Scientist: A methionine sits among acidic residues on one helix of our target, an acyl carrier protein from Bacillota. We are mutating a minibinder that faces it with a sheet.

The target sequence is MDYLETVIDLISKNLEVPKEKLNAQTDIVNDLDADSLDLVEMVMNIEDEFDIQIDDDVLVNLHTIGDVARELEELDTNR

The starting binder is QPKLTFIFRAYKENEKGEYAALMRLTLEGNILSARIYLFKDGEIVVLTAEYDAKDRGVDPDDREDVIKAGREIIDEALDEYIAEQ

Predicted structure:
Amino acid sequence: MDYLETVIDLISKNLEVPKEKLNAQTDIVNDLDADSLDLVEMVMNIEDEFDIQIDDDVLVNLHTIGDVARELEELDTNR
Amino acid sequence: QPKLTFIFRAYKENEKGEYAALMRLTLEGNILSARIYLFKDGEIVVLTAEYDAKDRGVDPDDREDVIKAGREIIDEALDEYIAEQ
């Protein structure tokens, strides 16, 4: 599974941002006109889709699309 | 046990600014598990709680009853958070 592309697809749909503007270095709050609640809600939706749980102190410190994809890959492949 | 998840949002504003809450409520059997994020000025506070649905007077097989309970839980958490500020 391409976790980076998966996260890009979800963000593009949820925030209505073209995929062409998104990459691993994109800061979700600072680059995409999203607030911290939007970020956490999107991560919660990812948790539900993949049936994983990201530790709260890790979740609140996720910043970039790459951060989210890496955490998703770690948990989804190590369960 | 099937796992059902509900997501709730709540917002309030007073003279100190805007407050928000986001909650994931998970029902598994008779247990409601809440994970609540509280937002103020870029700060995030995380709370967790578990409830026995039947002890709380909630029918775990009645989706509307669970949703009503979830609304009460998040609103109470946000009110308490605001009172502590």
């Amino acid at each position: 599974m391409d976790y980076l592309e998966t996260v890009i697809d979800l963000i593009s749909k949820n925030l209505e941002v073209p995929k062409e503007k998104l990459n691993a270095q994109t800061d979700i709050v600072n680059d995409l006109d999203a607030d911290s609640l939007d970020l956490v809600e999107m991560v919660m939706n990812i948790e539900d889709e993949f049936d994983i749980q990201i530790d709260d102190d890790v979740l609140v410190n996720l910043h970039t699309i790459g951060d989210v994809a890496r955490e998703l890959e770690e948990l989804d492949t190590n369960r | 046990q099937p796992k059902l998840t509900f997501i709730f949002r709540a917002y309030k504003e007073n003279e100190k600014g805007e407050y928000a809450a986001l909650m994931r409520l998970t029902l598994e059997g008779n247990i409601l598990s809440a994970r609540i994020y509280l937002f103020k000025d870029g700060e995030i506070v995380v709370l967790t709680a578990e409830y026995d649905a039947k002890d709380r007077g909630v029918d775990p097989d009645d989706r509307e009853d669970v949703i009503k309970a979830g609304r009460e839980i998040i609103d109470e958490a946000l009110d308490e958070y605001i009172a502590e500020q």

Colleague: All structures and binding outcomes here are computed, and none has been tested experimentally. That methionine is the target's Met44. Mutated residues are always the binder's, and the partners they touch are the target's. Each design is compared with the template, the best design so far.

Scientist: Take Arg9 to Leu, Ala21 to Leu and Phe39 to Val. Arg9 pairs with Asp38 and Glu41, Ala21 grazes Leu37, and Phe39 covers Ser36, Leu37 and Val40. Does binding improve?

Colleague: No, predicted binding declines sharply, with no reliable docking. Losing both a positive charge and a broad ring may weaken this end of the interface.

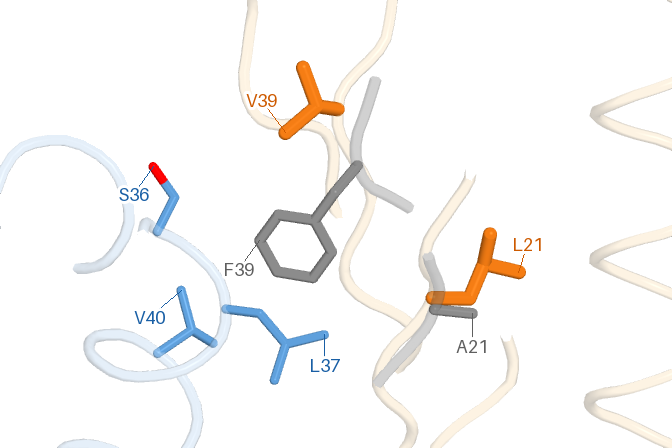
Phe39 to Val and Ala21 to Leu on the template's pose, near Ser36, Leu37 and Val40, with old side chains gray, new ones orange and target residues blue. Each close-up shows one of several predicted models, with close polar atoms joined by dashes; only those that persist from model to model count as bonds in the text.

Scientist: Arg35 forms salt bridges with Glu47 and Asp56. Tyr37 lies against Val40, Met44, Leu59 and Val60 and hydrogen-bonds to Asp56, while Lys3 has no steady partner. Do Lys3 to Thr, Arg35 to Asn and Tyr37 to Asp compromise recognition?

Colleague: Yes, severely, in the prediction, and the binder's position becomes uncertain. An aspartate probably suits neither that greasy patch nor the acids around it, though it isn't tested alone.

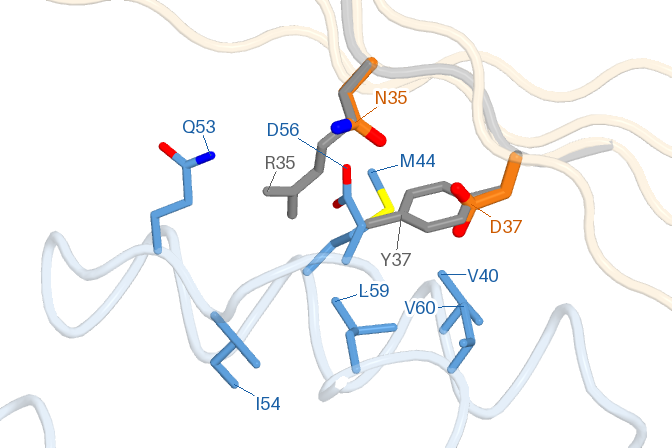
Tyr37 to Asp and Arg35 to Asn on the template's pose, near Val40, Met44 and Asp56.

Scientist: Ala20 brushes Leu37, and Ile44 rests on Val60. Suppose I say Ala20 to Ser, Ile44 to Val and Arg35 to Tyr, at the salt-bridging position, impair recognition. True?

Colleague: True, predicted recognition is badly impaired, and no dependable complex emerges. Tyrosine lacks the charge to pair with those acids, which is one possible cause.

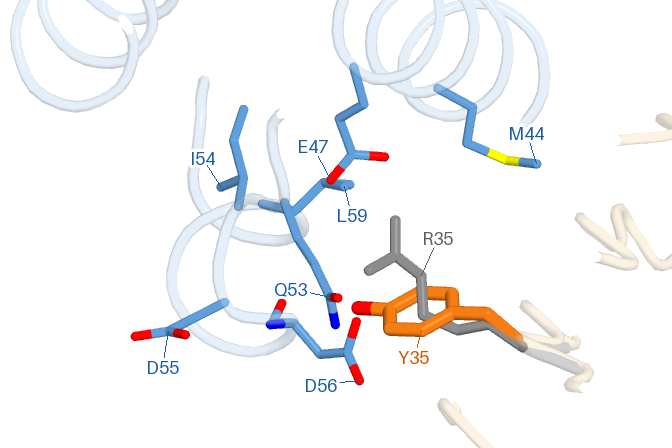
Arg35 to Tyr on the template's pose, near Glu47 and Asp56.

Scientist: Would Arg35 to Lys, Ile44 to Leu and Lys54 to Asp disrupt binding? The first two face Glu47, Asp56 and Val60, and Lys54 has no steady contact.

Colleague: Yes, predicted binding is heavily disrupted. Leu44 still meets Val60, but Lys35 reaches only Asp56, and the binder's Tyr37 loses its hydrogen bond and its Val60 contact. Lysine's compact amine may not span the acids as arginine's broad tip does.

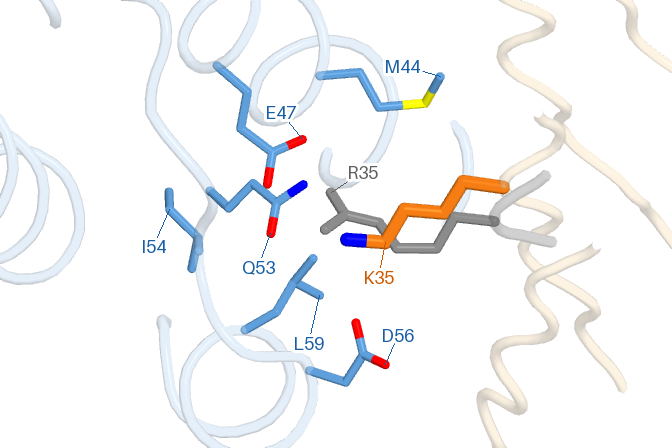
Arg35 to Lys, near Glu47 and Asp56.

Scientist: Thr48 only skims Asp56. Would Thr48 to Val hurt how the binder sticks?

Colleague: No real effect is predicted. The similarly shaped valine skims Asp56 too, so the hydroxyl seems dispensable. The binder's Arg9 slips off Leu37, and the template stays.

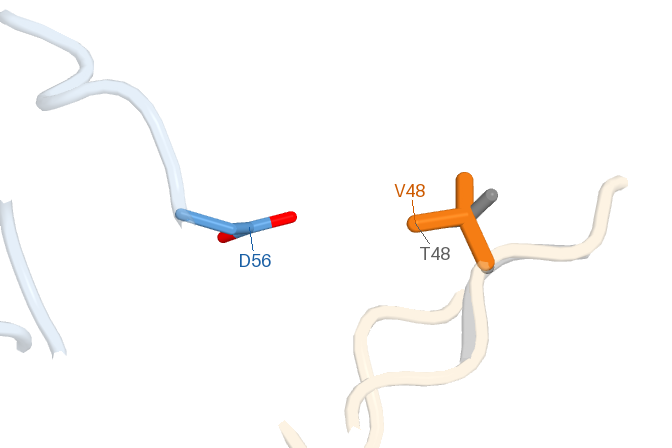
Thr48 to Val, beside Asp56.

Scientist: Rate Thr5 to Asn, Ala21 to Asp and Arg24 to Asn. Thr5 lightly touches Asp48, Ala21 grazes Leu37, and Arg24 crosses Met44 to pair with Glu47 and Asp48.

Colleague: Very harmful, by prediction, with no trustworthy placement. Removing a positive charge and adding a negative one probably sits poorly with this acidic surface.

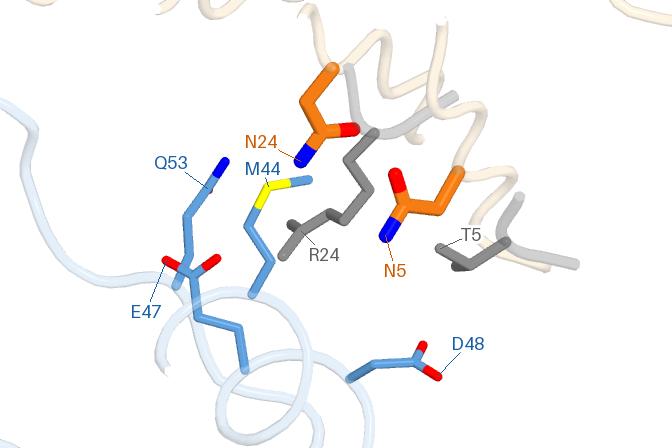
Arg24 to Asn and Thr5 to Asn, near Met44, Glu47 and Asp48.

Scientist: Leu22 nestles against Leu37, Val40, Glu41 and Met44. Does Leu22 to Ile improve binding?

Colleague: No, predicted binding declines. Isoleucine keeps the other partners but loses Val40. It branches closer to the backbone, so it probably fills this spot less well despite being equally greasy.

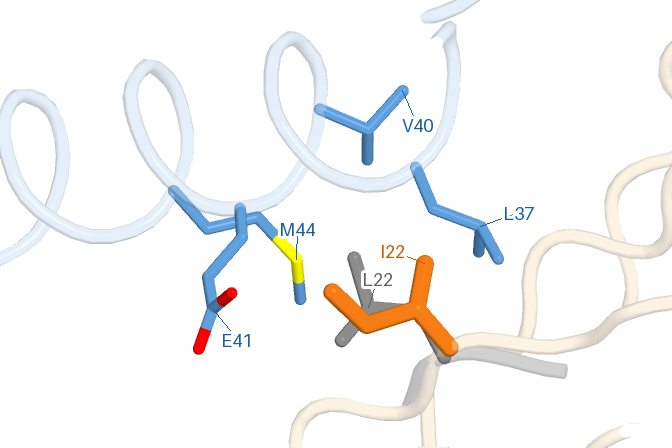
Leu22 to Ile, among Leu37, Val40, Glu41 and Met44.

Scientist: Do Arg24 to Lys, Glu28 to Val and Val66 to Ile compromise recognition? Only Arg24 has steady partners: Met44, Glu47 and Asp48.

Colleague: No, predicted recognition improves, and this becomes the template, carrying all three mutations. Lys24 keeps arginine's partners, while Val28 and Ile66 stay clear of the target. The binder's Arg35 now also leans on Gln53 and hydrogen-bonds to the backbone of Ile54. That may explain the gain, but no single mutation can take the credit.

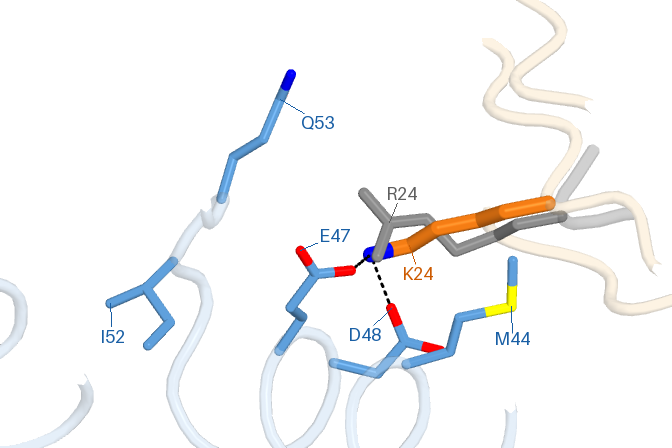
Arg24 to Lys, near Met44, Glu47 and Asp48.

Scientist: In this template, Arg9 pairs with Glu41, Leu22 meets Val40, Glu41 and Met44, and Tyr37 covers its greasy patch. Is it true that Arg9 to Ser, Leu22 to Pro and Tyr37 to Arg impair recognition?

Colleague: True, the predicted loss is large, and the docking is unresolved. Proline may distort the strand, while arginine brings charge to a nonpolar surface.

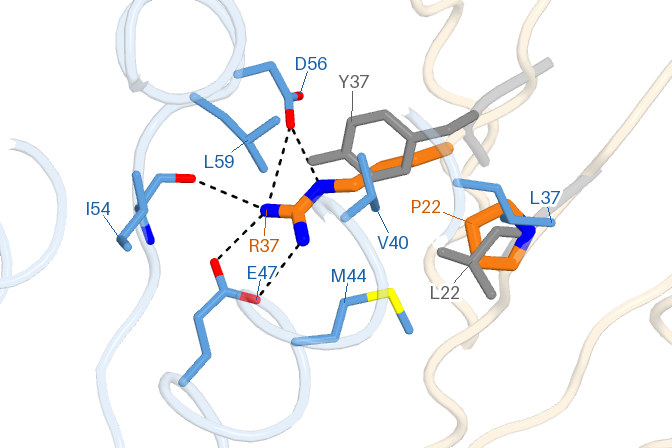
Tyr37 to Arg and Leu22 to Pro, near Val40, Met44 and Leu59.

Scientist: Would Lys24 to Ile, Arg35 to Leu and Tyr37 to Gly disrupt binding? Between them, the old residues engage Glu47, Asp48, Asp56 and the patch around Met44.

Colleague: Yes, drastically, as modelled, and no convincing arrangement remains. The new side chains can form no salt bridges, and glycine presumably leaves the patch uncovered.

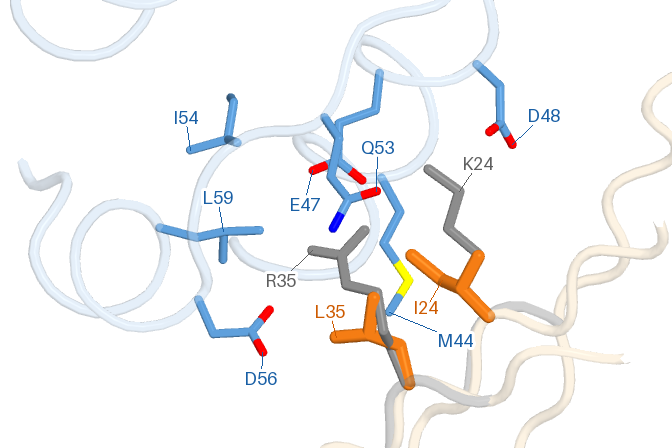
Arg35 to Leu and Lys24 to Ile on the template's pose, near Glu47, Asp48 and Asp56.

Scientist: Ile7 touches Met44, Tyr11 touches Leu37, and Arg35 holds Glu47, Asp56 and the Ile54 backbone. Would Ile7 to Val, Tyr11 to Leu and Arg35 to Ala hurt?

Colleague: Yes, they're predicted to hurt a lot, leaving the binding mode unclear. Alanine can make none of arginine's polar contacts, so I suspect it most.

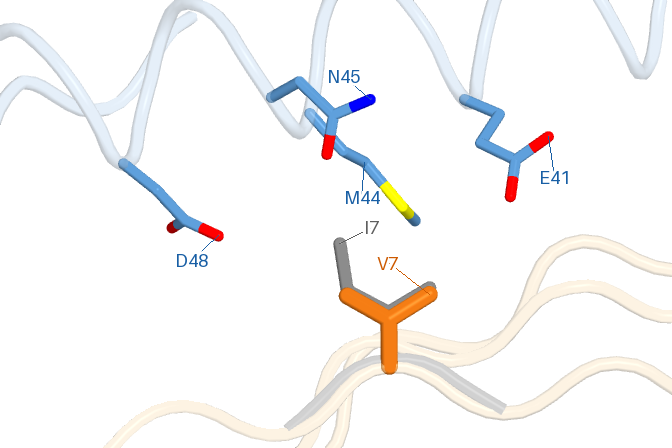
Ile7 to Val on the template's pose, near Glu41, Met44 and Asn45.

Scientist: Rate Ala20 to Ile, Arg35 to Leu and Phe39 to Tyr. Ala20 and Phe39 both face Leu37, and Arg35 bridges Glu47 and Asp56.

Colleague: Strongly harmful, the prediction says, without a credible fit. Lost salt bridges and added bulk near Leu37 could both contribute.

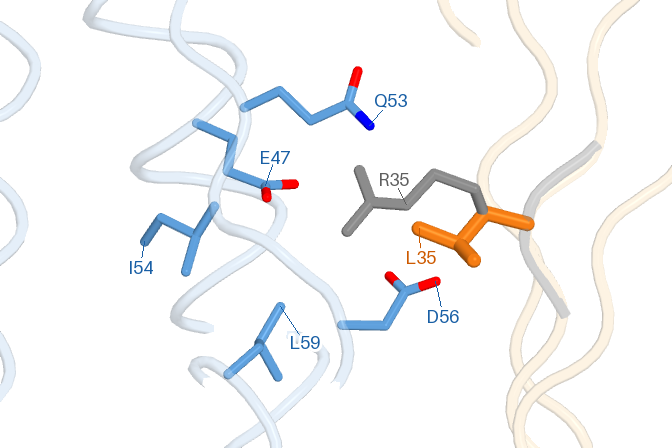
Arg35 to Leu on the template's pose, near Glu47, Ile54 and Asp56.

Scientist: Does Lys24 to Tyr alone improve binding? The lysine runs over Met44 to Glu47 and Asp48.

Colleague: No, predicted binding falls steeply, and the binder finds no definite position. A ring might cover methionine, but it cannot balance the acids. Since arginine and lysine both make those salt bridges, positive charge on a flexible chain appears important here.

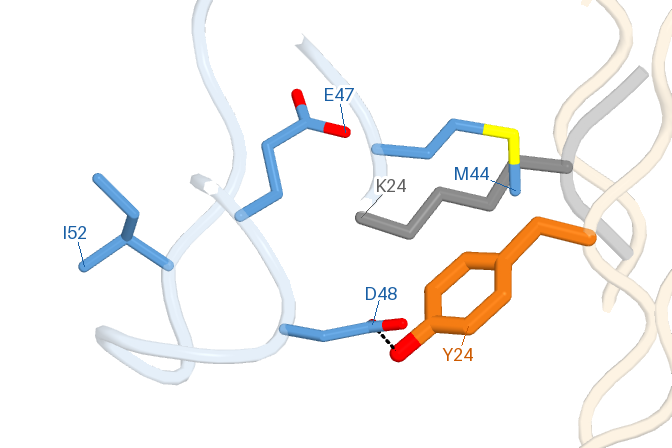
Lys24 to Tyr, near Met44, Glu47 and Asp48.

Scientist: Does Ala20 to Ile alone compromise recognition? The alanine makes only glancing contact with Leu37.

Colleague: Yes, predicted recognition is severely compromised, and the complex is uncertain. So slight a contact doesn't explain it, but there may be no room for a larger side chain. This mutation could also account for the earlier design that contains it.

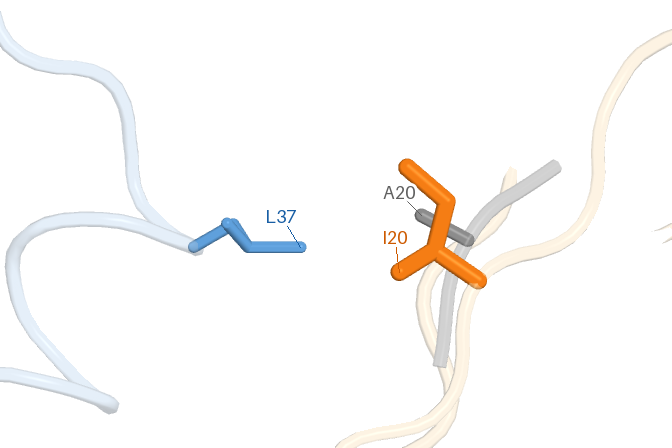
Ala20 to Ile, beside Leu37.

Scientist: Tyr11 rests against Leu37. Say I claim that Tyr11 to Leu alone impairs recognition. True?

Colleague: Not true; predicted recognition stays steady, and we keep the template. Leu11 has no lasting target contact, so this edge interaction seems expendable. That points toward Ile7 to Val or Arg35 to Ala in the earlier combination.

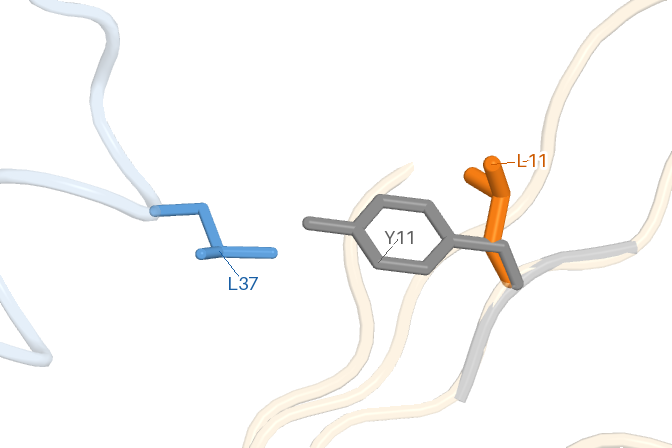
Tyr11 to Leu, beside Leu37.

Scientist: Would Ile7 to His, Arg35 to Tyr and Tyr37 to Trp disrupt binding? Ile7 and Tyr37 both touch Met44, and Arg35 pairs with Glu47 and Asp56.

Colleague: Yes, the expected disruption is large, with no settled orientation. The bulky rings may crowd the interface, and arginine's charge is gone, so tryptophan can't be judged separately.

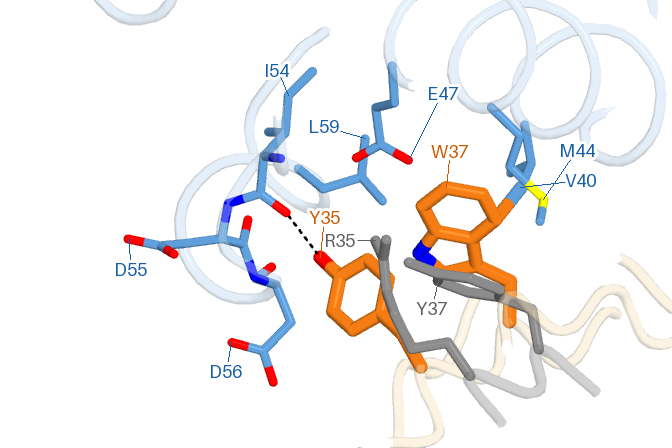
Tyr37 to Trp and Arg35 to Tyr, near Met44, Glu47 and Asp56.

Scientist: Would Ile7 to Leu, Tyr11 to His and Arg35 to Lys hurt? The old residues meet Met44, Leu37 and the stretch from Glu47 to Asp56, respectively.

Colleague: Yes, they're predicted to hurt badly. Leu7 only brushes Met44 and Asn45, His11 has no steady partner, and the binder's Tyr37 loses Val60. Lys35 holds Asp56 but misses Glu47, Gln53 and the Ile54 backbone, again suggesting that charge alone is insufficient there.

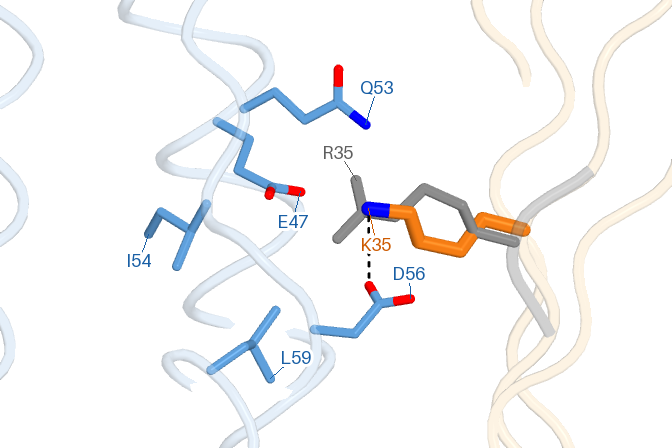
Arg35 to Lys, near Glu47, Gln53, Ile54 and Asp56.

Scientist: Rate Tyr37 to Phe. The tyrosine covers Val40, Met44, Leu59 and Val60, and its hydroxyl bonds to Asp56.

Colleague: Beneficial, by prediction, and it becomes the template. Phe37 keeps those nonpolar partners without the hydrogen bond, though the binder's Ile7 drops its Met44 contact. Burying a hydroxyl means stripping away its water, and here the bond may not repay that cost.

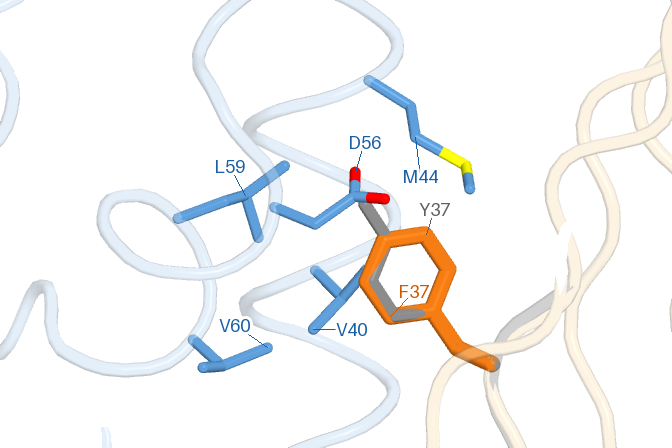
Tyr37 to Phe, among Val40, Met44, Asp56, Leu59 and Val60.

Scientist: Do Arg9 to Ala, Lys24 to Arg and Phe37 to Leu improve binding? Arg9 pairs with Glu41, Lys24 with Glu47 and Asp48, and Phe37 covers the nonpolar patch.

Colleague: No, predicted binding declines greatly, and the docking becomes unreliable. Arginine serves at position 24 in the starting design, so the lost Glu41 salt bridge and leucine's smaller surface are likelier causes.

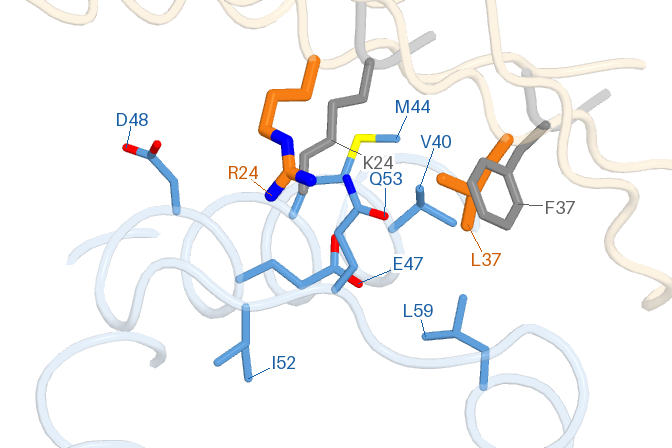
Phe37 to Leu and Lys24 to Arg, near Val40, Met44, Glu47 and Asp48.

Scientist: Which design is best overall?

Colleague: The one with Arg24 to Lys, Glu28 to Val, Tyr37 to Phe and Val66 to Ile. Its modelled interface is confident, and its predicted binding is far better than at the start.

Its sequence is QPKLTFIFRAYKENEKGEYAALMKLTLVGNILSARIFLFKDGEIVVLTAEYDAKDRGVDPDDREDIIKAGREIIDEALDEYIAEQ

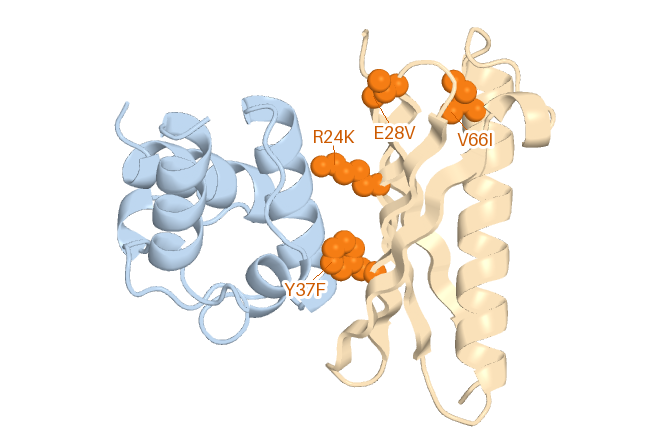
The whole final complex, with the target pale blue, the binder pale orange and side chains that differ from the start as orange spheres.

Scientist: What does this target want from a binder?

Colleague: The predictions favor a nonpolar center ringed by positive charge. The binder's Leu22 and Phe37 cover the target's Val40 and Met44, with leucine preferred to isoleucine and phenylalanine to tyrosine. Phe39 extends that cover to Leu37, and Ile44 to Val60.

Around them, the binder's Arg9 pairs with Glu41, Lys24 with Glu47 and Asp48, and Lys3 with Asp51. Arg35 ties together Glu47, Asp56 and the Ile54 backbone. Every design replacing it fares far worse in prediction, though each carries other mutations too.

Binder positions 11 and 48 tolerate the substitutions tried singly. The predictions argue against bulk at position 20, against losing the charge at 24 and, less directly, against small or charged side chains at 37.